Reading a minibinder's interface with a bacterial glutaredoxin

The surface this binder covers is a patch of helices and loops on a bacterial glutaredoxin, where nonpolar side chains lie among charged ones. The binder is an 80-residue miniprotein that meets it mainly with its first and third helices.

Target sequence: MSDVKERIEKILEEHKAVLFMKGTPSFPQCGFSMRASAILQELGADYFAVDVLEDPEIREGIKVFGNWPTIPQLYVNKELLGGSDILMEMFETGELKAALEA

Starting binder: NHIRELVNAMLRQEALEIVKEDPEAEGLFLKTLNSLNEEEQDKFIYLFMKIYNLLADEPGFKKVDVVKEAIARLEAIKAQ

Structure prediction before any mutation:
Amino acid sequence: MSDVKERIEKILEEHKAVLFMKGTPSFPQCGFSMRASAILQELGADYFAVDVLEDPEIREGIKVFGNWPTIPQLYVNKELLGGSDILMEMFETGELKAALEA
Amino acid sequence: NHIRELVNAMLRQEALEIVKEDPEAEGLFLKTLNSLNEEEQDKFIYLFMKIYNLLADEPGFKKVDVVKEAIARLEAIKAQ
């Protein structure tokens, strides 16, 4: 349990923006994950994608770590911004672009 | 917009695959879908998928109850 927390923390230390998603940006496996990665691609964001379907410990661990029950989850500067709905809202208002550039 | 259309299409396919292996859930899902116009269908599918993704990793849920909750939420939106 603490091992998965440390693994997540290391990923967040190594990358400014991290998207935990089902599938990959090239092959998303869920419509909500596809929306998150498509939004980031539309913004030209530089981000690291973690496919939770390949890592069940991270899939369960990220829900506890972020106190957020669903996938996807976008982290910027080690902080959870939200899941698919929040990202779409922030994208529409321009707030997501601003957060990615901060 | 393009992202919205792609997401709606993928969510529809996912929802149909989820209920296909559960005759009670599939029956209610399809009956509901066939009673709705195109805009309502997209909203219903979206609500179903949101509830399903919230509950799918939890023990003891039934897919038919997810369908029922999606119907209830859609009806609440229509009443506003």

All structures and binding effects here are computed predictions, not measurements. Each mutant carries substitutions in the binder and is compared with the parent, the best design up to that point.

Problem. Binder Glu14, in the first helix, touches target Cys30 and hydrogen-bonds to the Gly31 backbone. Binder Asp57, in a loop, forms salt bridges with target Arg59 and Lys63, near Glu60. Is E14R+D57M predicted to be better, worse or tied?

Solution. Far worse, so the parent stays. No reliable binding arrangement emerges. Methionine cannot keep the salt bridges, and arginine may be too long for the backbone site, but either could be responsible.

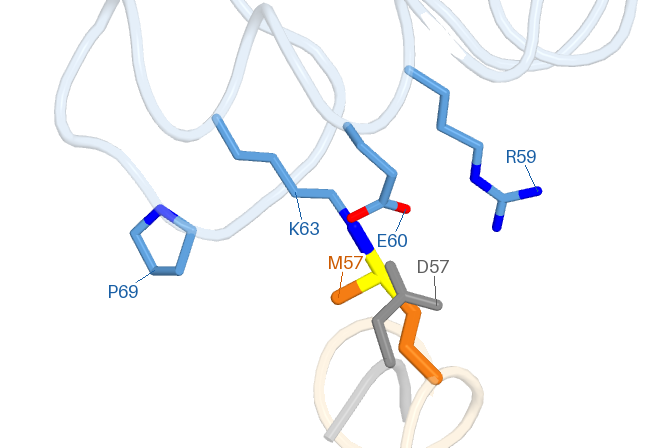
D57M near target Arg59, Glu60, Lys63 and Pro69, with the old side chain gray, the new one orange and target residues blue. Each close-up shows one of several predicted models, with close polar atoms joined by dashes; some don't hold up in repeat predictions, and the text doesn't count them.

Problem. Binder Leu11, in the first helix, rests against target Gly31 and Phe32, next to where binder Glu14 meets the target backbone. What does L11M+E14Q do to the predicted strength of the complex?

Solution. It weakens it, and neither substitution is kept. Met11 has the same partners as leucine, and Gln14 adds a hydrogen bond to the target's Gln29 backbone, while binder Ile3 loses target Ile39. These contacts do not clearly explain the decline.

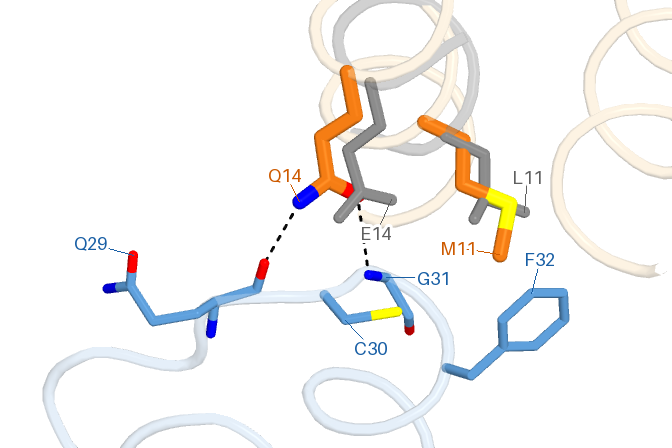
E14Q and L11M beside target Gln29, Cys30, Gly31 and Phe32.

Problem. In the third helix, binder Tyr46 touches target Phe32 and hydrogen-bonds to Arg35 and Asp85, while binder Ala56 has no lasting contact. Where does Y46H+A56E land relative to the parent?

Solution. Above it in the prediction, and it becomes the parent. His46 keeps Phe32 but gives up the hydrogen bonds, and binder Ile3 loses target Ile39. Glu56 forms salt bridges with target Lys22 and Arg59. An acid between these basic residues plausibly outweighs the losses, though the two substitutions cannot be judged separately.

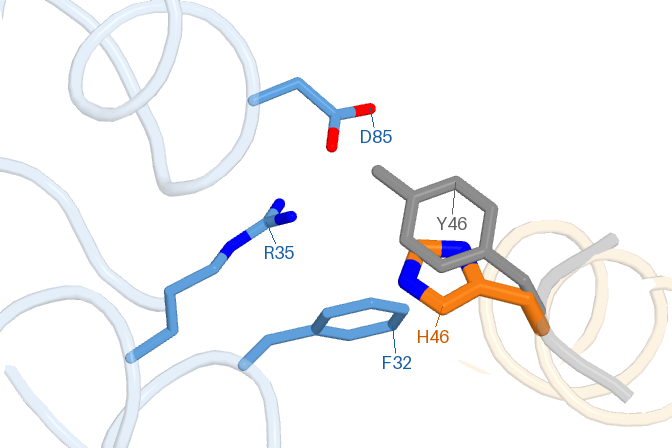
Y46H beside target Phe32, Arg35 and Asp85.

Problem. Binder Val7, in the first helix, lies against target Met34 and Arg35, and binder Glu14 still meets Cys30 and the Gly31 backbone. How would you describe the predicted impact of V7E+E14N on binding?

Solution. Positive, and both substitutions carry forward. Glu7 lies along Arg35 and pairs with its charge, while Asn14 hydrogen-bonds to the backbone of target Gln29 and Gly31. Binder Ile3 gains target Arg35 and Ile39, although binder Arg4 now sits near the like charge of Arg35. The salt bridge and the compact amide may both help.

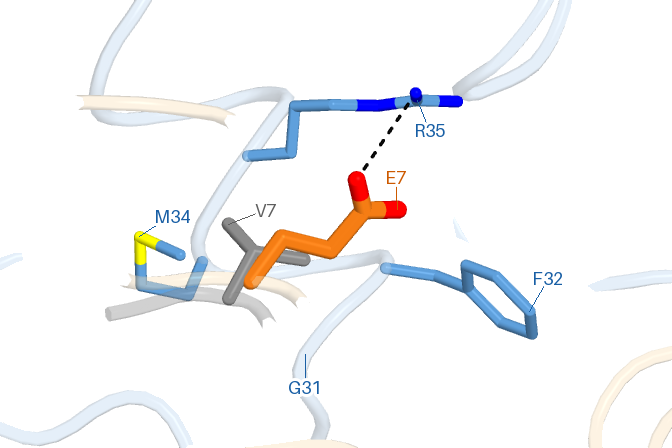
V7E beside target Gly31, Phe32, Met34 and Arg35.

Problem. Binder Glu56 pairs with target Lys22 and Arg59, and binder Asp57 with target Arg59 and Lys63. Would you tag the prediction for E56K+D57T as better, worse or a tie?

Solution. Much worse, and the parent stands. The binder sits differently, and neither new residue keeps a lasting contact. Removing both acids and bringing a positive charge to a basic patch is the likely cause.

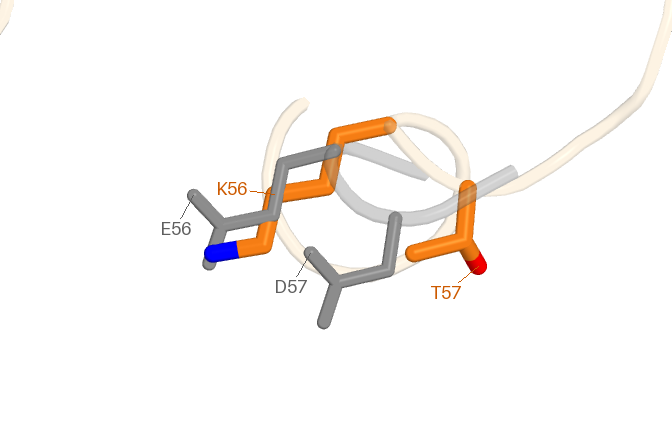
D57T and E56K, with the old binder laid onto the new pose and no target residue close enough to draw.

Problem. Binder Glu7 pairs with target Arg35. Binder Asn53, in the third helix, touches target Phe32 and Thr70 and hydrogen-bonds to Lys22 and the Ile71 backbone. What does E7D+N53Y do to the modelled strength of the complex?

Solution. It weakens it sharply, and the mutant is dropped. The binder has no dependable placement. Aspartate may be too short to reach Arg35 well, and a tyrosine ring may crowd the space asparagine filled.

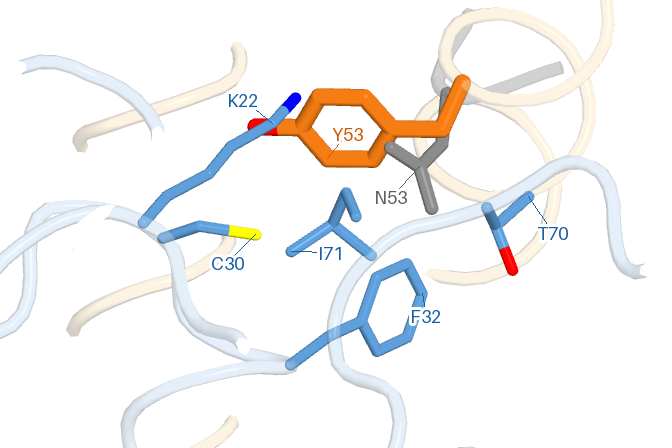
N53Y among target Lys22, Cys30, Phe32, Thr70 and Ile71.

Problem. Binder Glu7 and Glu56 form salt bridges with target Arg35 and with target Lys22 and Arg59, respectively. Where is E7M+E56D expected to land against the parent?

Solution. Far below it, so the parent stays. Asp56 keeps its salt bridges. Met7 touches target Arg35, Ala38, Ile39 and Met88, while binder Ile3 leaves Arg35, Ala38 and Ile39 for Phe91. The lost charge pairing at position 7 and this displacement may cost more than the nonpolar contact returns.

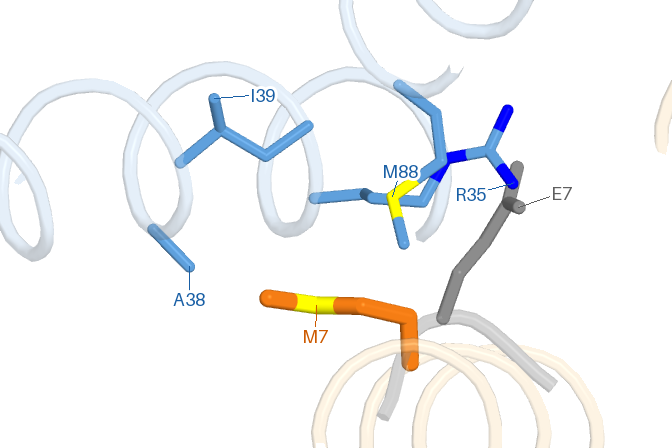
E7M near target Arg35, Ala38, Ile39 and Met88, with the old binder laid onto the new pose.

Problem. Binder Met10, in the first helix, lies across target Pro28 through Gly31 and Met34. Binder Asn53 touches target Phe32 and Thr70, with hydrogen bonds to Lys22 and Ile71. What impact on binding would you expect from M10Y+N53Q?

Solution. A positive one is predicted, and this mutant becomes the parent. Tyr10 rests on Pro28, Gly31 and Met34, and Gln53 keeps Phe32 and Thr70 without the hydrogen bonds. The contacts alone do not explain the gain, though a rigid ring may suit the proline and glycine surface.

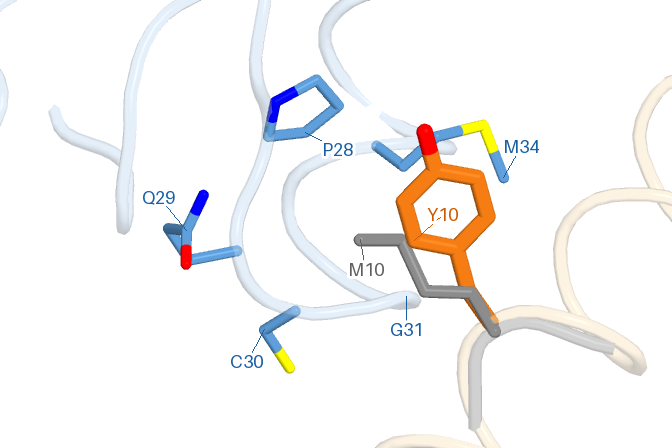
M10Y beside target Pro28, Gln29, Cys30, Gly31 and Met34.

Problem. Binder Tyr10 covers target Pro28, Gly31 and Met34, and binder Glu56 pairs with target Lys22 and Arg59. Does Y10E+E56Q come out better, worse or tied in the prediction?

Solution. Worse by a wide margin, and it is set aside. The model cannot place the binder with confidence. A charge probably suits the nonpolar patch poorly, and glutamine cannot form the salt bridges.

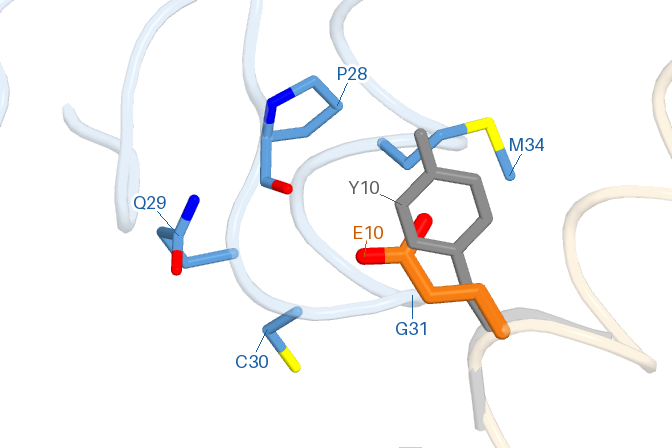
Y10E near target Pro28 through Gly31 and Met34, with the mutant laid onto the earlier design's pose.

Problem. Binder Glu7 pairs with target Arg35, and binder Asn14 hydrogen-bonds to the target backbone at Gln29 and Gly31. What does E7W+N14H do to the computed strength of the complex?

Solution. It weakens it greatly, leaving the parent in place. Trp7 spreads over target Gly31, Phe32, Met34 and Arg35 and hydrogen-bonds to the Gly31 backbone, while His14 merely touches Cys30. The broader coverage apparently cannot replace the salt bridge and asparagine's hydrogen bonds.

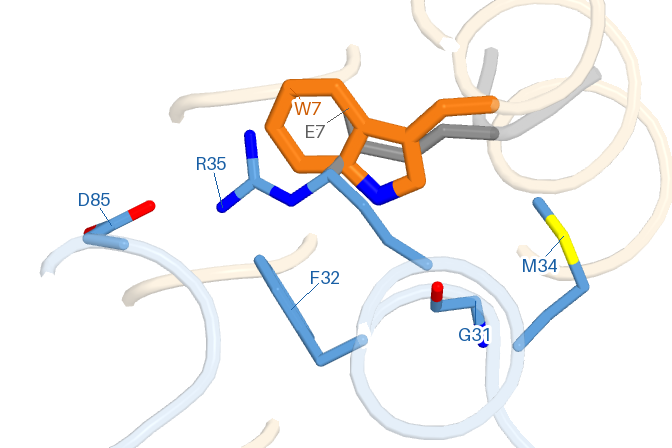
E7W among target Gly31, Phe32, Met34, Arg35 and Asp85.

Problem. Binder Gln53 lies against target Phe32 and Thr70, and binder Glu7 against target Arg35. Where does the prediction put E7D+Q53W relative to the parent?

Solution. Far below, and it is discarded. No trustworthy complex is modelled. As with E7D+N53Y, a shorter acid comes with a large ring at position 53, so poor reach and crowding remain inseparable explanations.

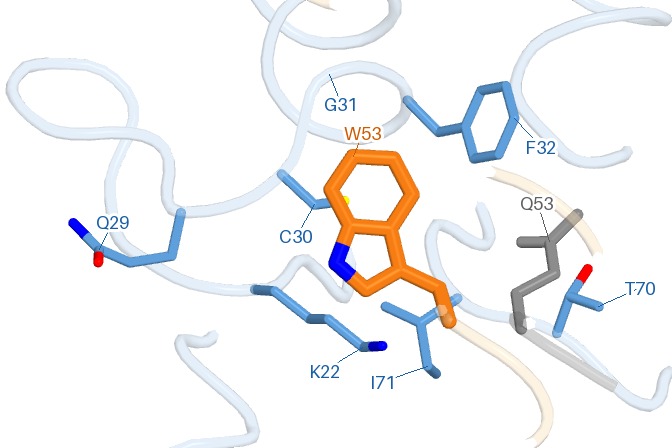
Q53W among target Lys22, Gln29 through Phe32, Thr70 and Ile71.

Problem. Binder Glu7 meets target Arg35, while binder Glu56 meets target Lys22 and Arg59. How would you describe the modelled impact of E7G+E56N on binding?

Solution. Strongly negative, so the parent stays. Gly7 only grazes target Gly31, Met34 and Arg35, and Asn56 only grazes Arg59. Binder Asp57 also loses its bridge to Arg59, and binder Gln53 leaves target Phe32. The lost charge pairs probably matter, and glycine may loosen the helix.

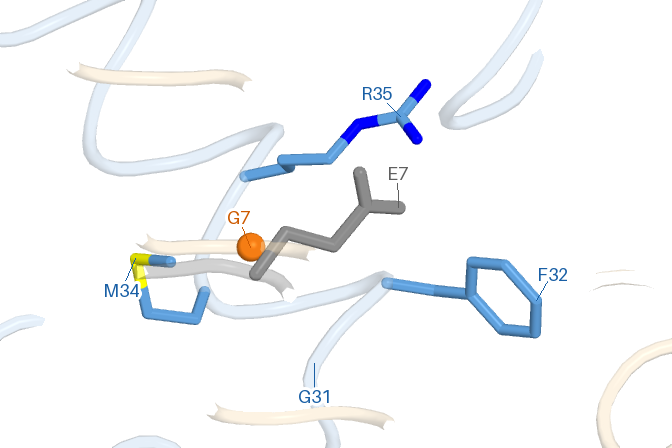
E7G near target Gly31, Phe32, Met34 and Arg35.

Problem. Binder Leu11 sits on target Gly31 and Phe32, a helical turn from where binder Glu7 pairs with target Arg35. Which tag fits the prediction for E7A+L11Y: better, worse or tie?

Solution. Worse, and neither substitution is kept. Ala7 still touches Arg35 but cannot pair with its charge, and Tyr11 finds no partners beyond leucine's. The missing salt bridge is the most visible explanation.

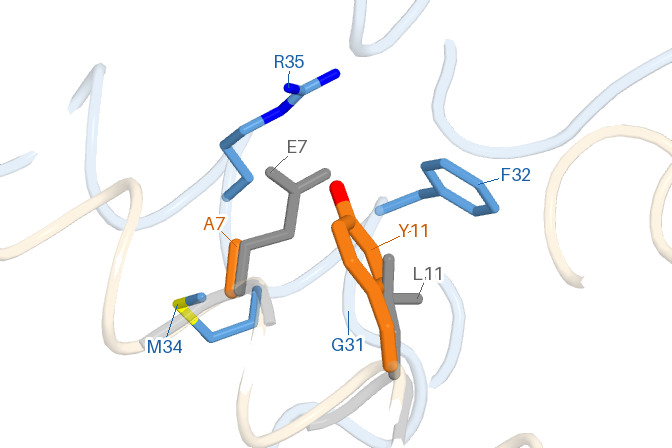
E7A and L11Y beside target Gly31, Phe32, Met34 and Arg35.

Problem. Binder Glu7 offsets the charge of target Arg35, as binder Glu56 does for target Lys22 and Arg59. What is E7L+E56Q expected to do to the strength of the complex?

Solution. Weaken it severely, and the parent remains. The binder's position becomes uncertain. Neutralizing both acids is a plausible cause, although the starting design was placed without either, so it is probably not the whole story.

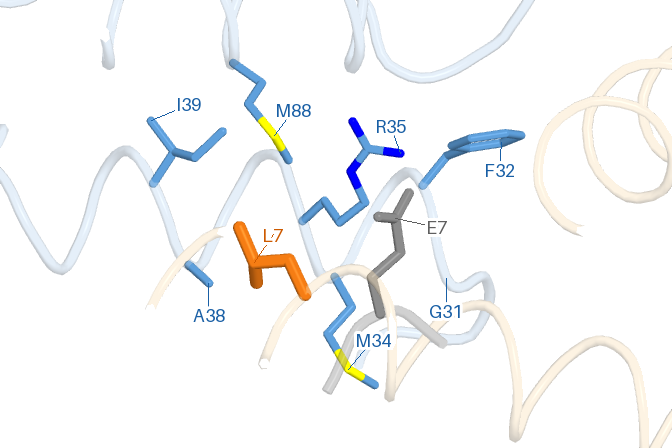
E7L near target Gly31, Phe32, Met34, Arg35, Ala38, Ile39 and Met88.

Problem. Binder Leu11 touches target Gly31 and Phe32, and binder Gln53 touches target Phe32 and Thr70. Does L11N+Q53E land above, below or level with the parent?

Solution. Far below it in the prediction, and it is dropped. Glu53 gains a salt bridge with target Lys22 but loses Thr70. Asn11 hardly reaches its partners, and binder Asn14 loses its hydrogen bond to Gly31. A small polar residue probably covers Phe32 poorly.

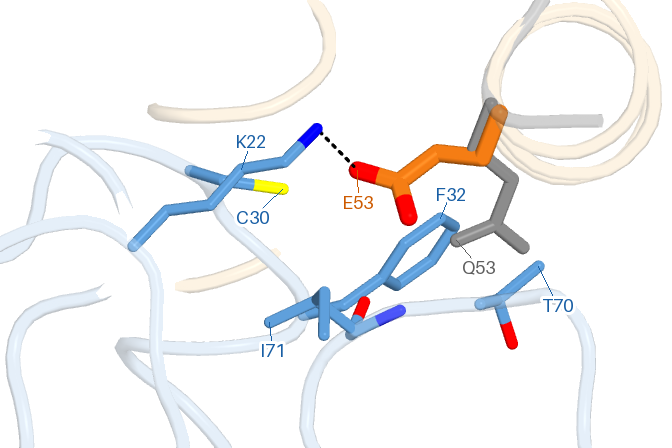
Q53E among target Lys22, Cys30, Phe32, Thr70 and Ile71.

Problem. Binder Tyr10 rests on target Pro28, Gly31 and Met34, and binder Asn14 hydrogen-bonds to the Gln29 and Gly31 backbone. What is the predicted impact of Y10F+N14Q on binding?

Solution. Negative, so the parent stays. Phe10 adds contact with target Gln29 and Cys30, while Gln14 keeps the hydrogen bonds and also touches Cys30. No lost contact accounts for the result, though the longer amide may fit less comfortably.

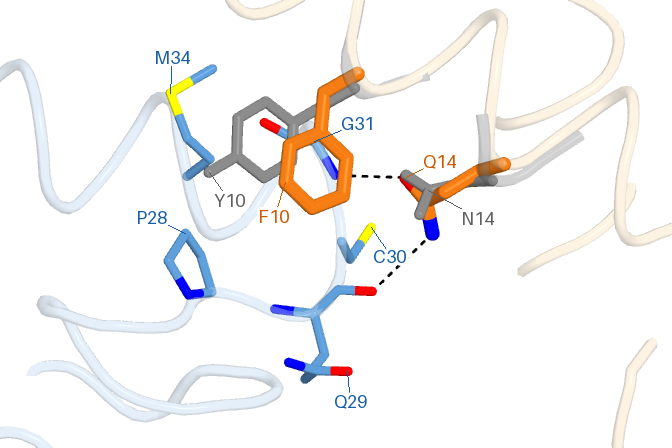
Y10F and N14Q beside target Pro28, Gln29, Cys30, Gly31 and Met34.

Problem. Binder Glu7 pairs with target Arg35, two turns from where binder Asn14 meets the backbone of target Gln29 and Gly31. Is E7Y+N14Q computed to be better, worse or a tie?

Solution. Worse, and it is not carried forward. Tyr7 touches target Gly31, Phe32 and Arg35 without a salt bridge, and Gln14 keeps the hydrogen bonds. Binder His46 loses Phe32, and binder Tyr10 shifts its contacts. The ring may disturb its neighbors while leaving the arginine unpaired.

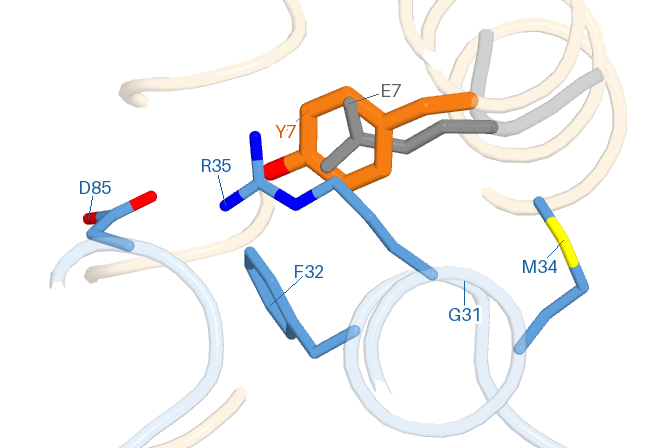
E7Y among target Gly31, Phe32, Met34, Arg35 and Asp85.

Problem. Binder Lys50, in the third helix, lies against target Phe32 and forms a salt bridge with Asp85, while binder Gln53 touches Phe32 and Thr70. What does K50E+Q53D do to the predicted strength of the complex?

Solution. It weakens it, and the parent is retained. Asp53 keeps glutamine's partners and pairs with target Lys22, but Glu50 loses Phe32 and faces the like charge of Asp85. That repulsion probably outweighs the new bridge.

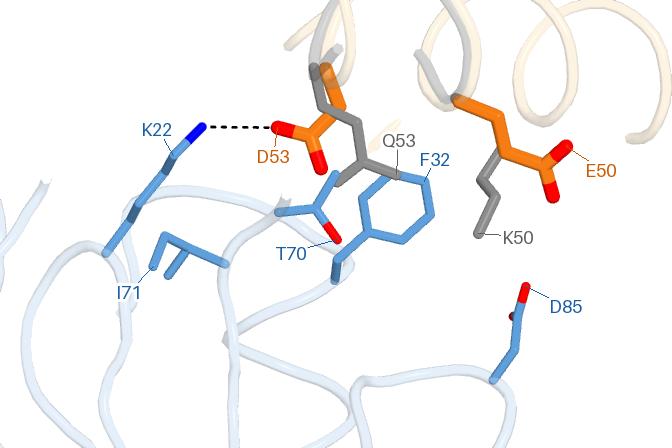
Q53D and K50E near target Lys22, Phe32, Thr70, Ile71 and Asp85.

The best design overall carries V7E+M10Y+E14N+Y46H+N53Q+A56E. It is predicted to bind far better than the starting binder, with a confidently modelled interface.

Final binder: NHIRELENAYLRQNALEIVKEDPEAEGLFLKTLNSLNEEEQDKFIHLFMKIYQLLEDEPGFKKVDVVKEAIARLEAIKAQ

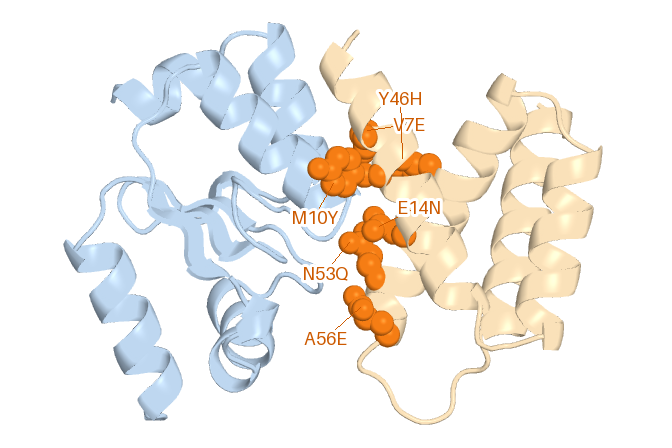
The whole final complex, with the target pale blue, the binder pale orange and side chains that differ from the start as orange spheres.

For this target, the predictions favor close cover of Phe32 with complementary charges around it. Binder Leu11, His46, Met49, Lys50 and Gln53 surround that ring. Nearby, binder Tyr10 covers target Pro28, Gly31 and Met34, and the short amide of binder Asn14 meets the loop backbone. Binder Ile3 and Leu54 add nonpolar contact at target Ala38 and Ile39 and at Pro69 and Thr70, respectively.

The favored charges on the binder are glutamate at position 7 for target Arg35, glutamate at 56 and aspartate at 57 for target Lys22, Arg59 and Lys63, and lysine at 50 for target Asp85. Because substitutions always came in pairs, each preference is an inference. The predictions argue against removing or reversing those charges, shortening either glutamate, or trading Glu7 for nonpolar bulk. They also disfavor an acid at position 10, a small polar residue at 11, side chains larger than asparagine at 14, and large rings or acids at 53.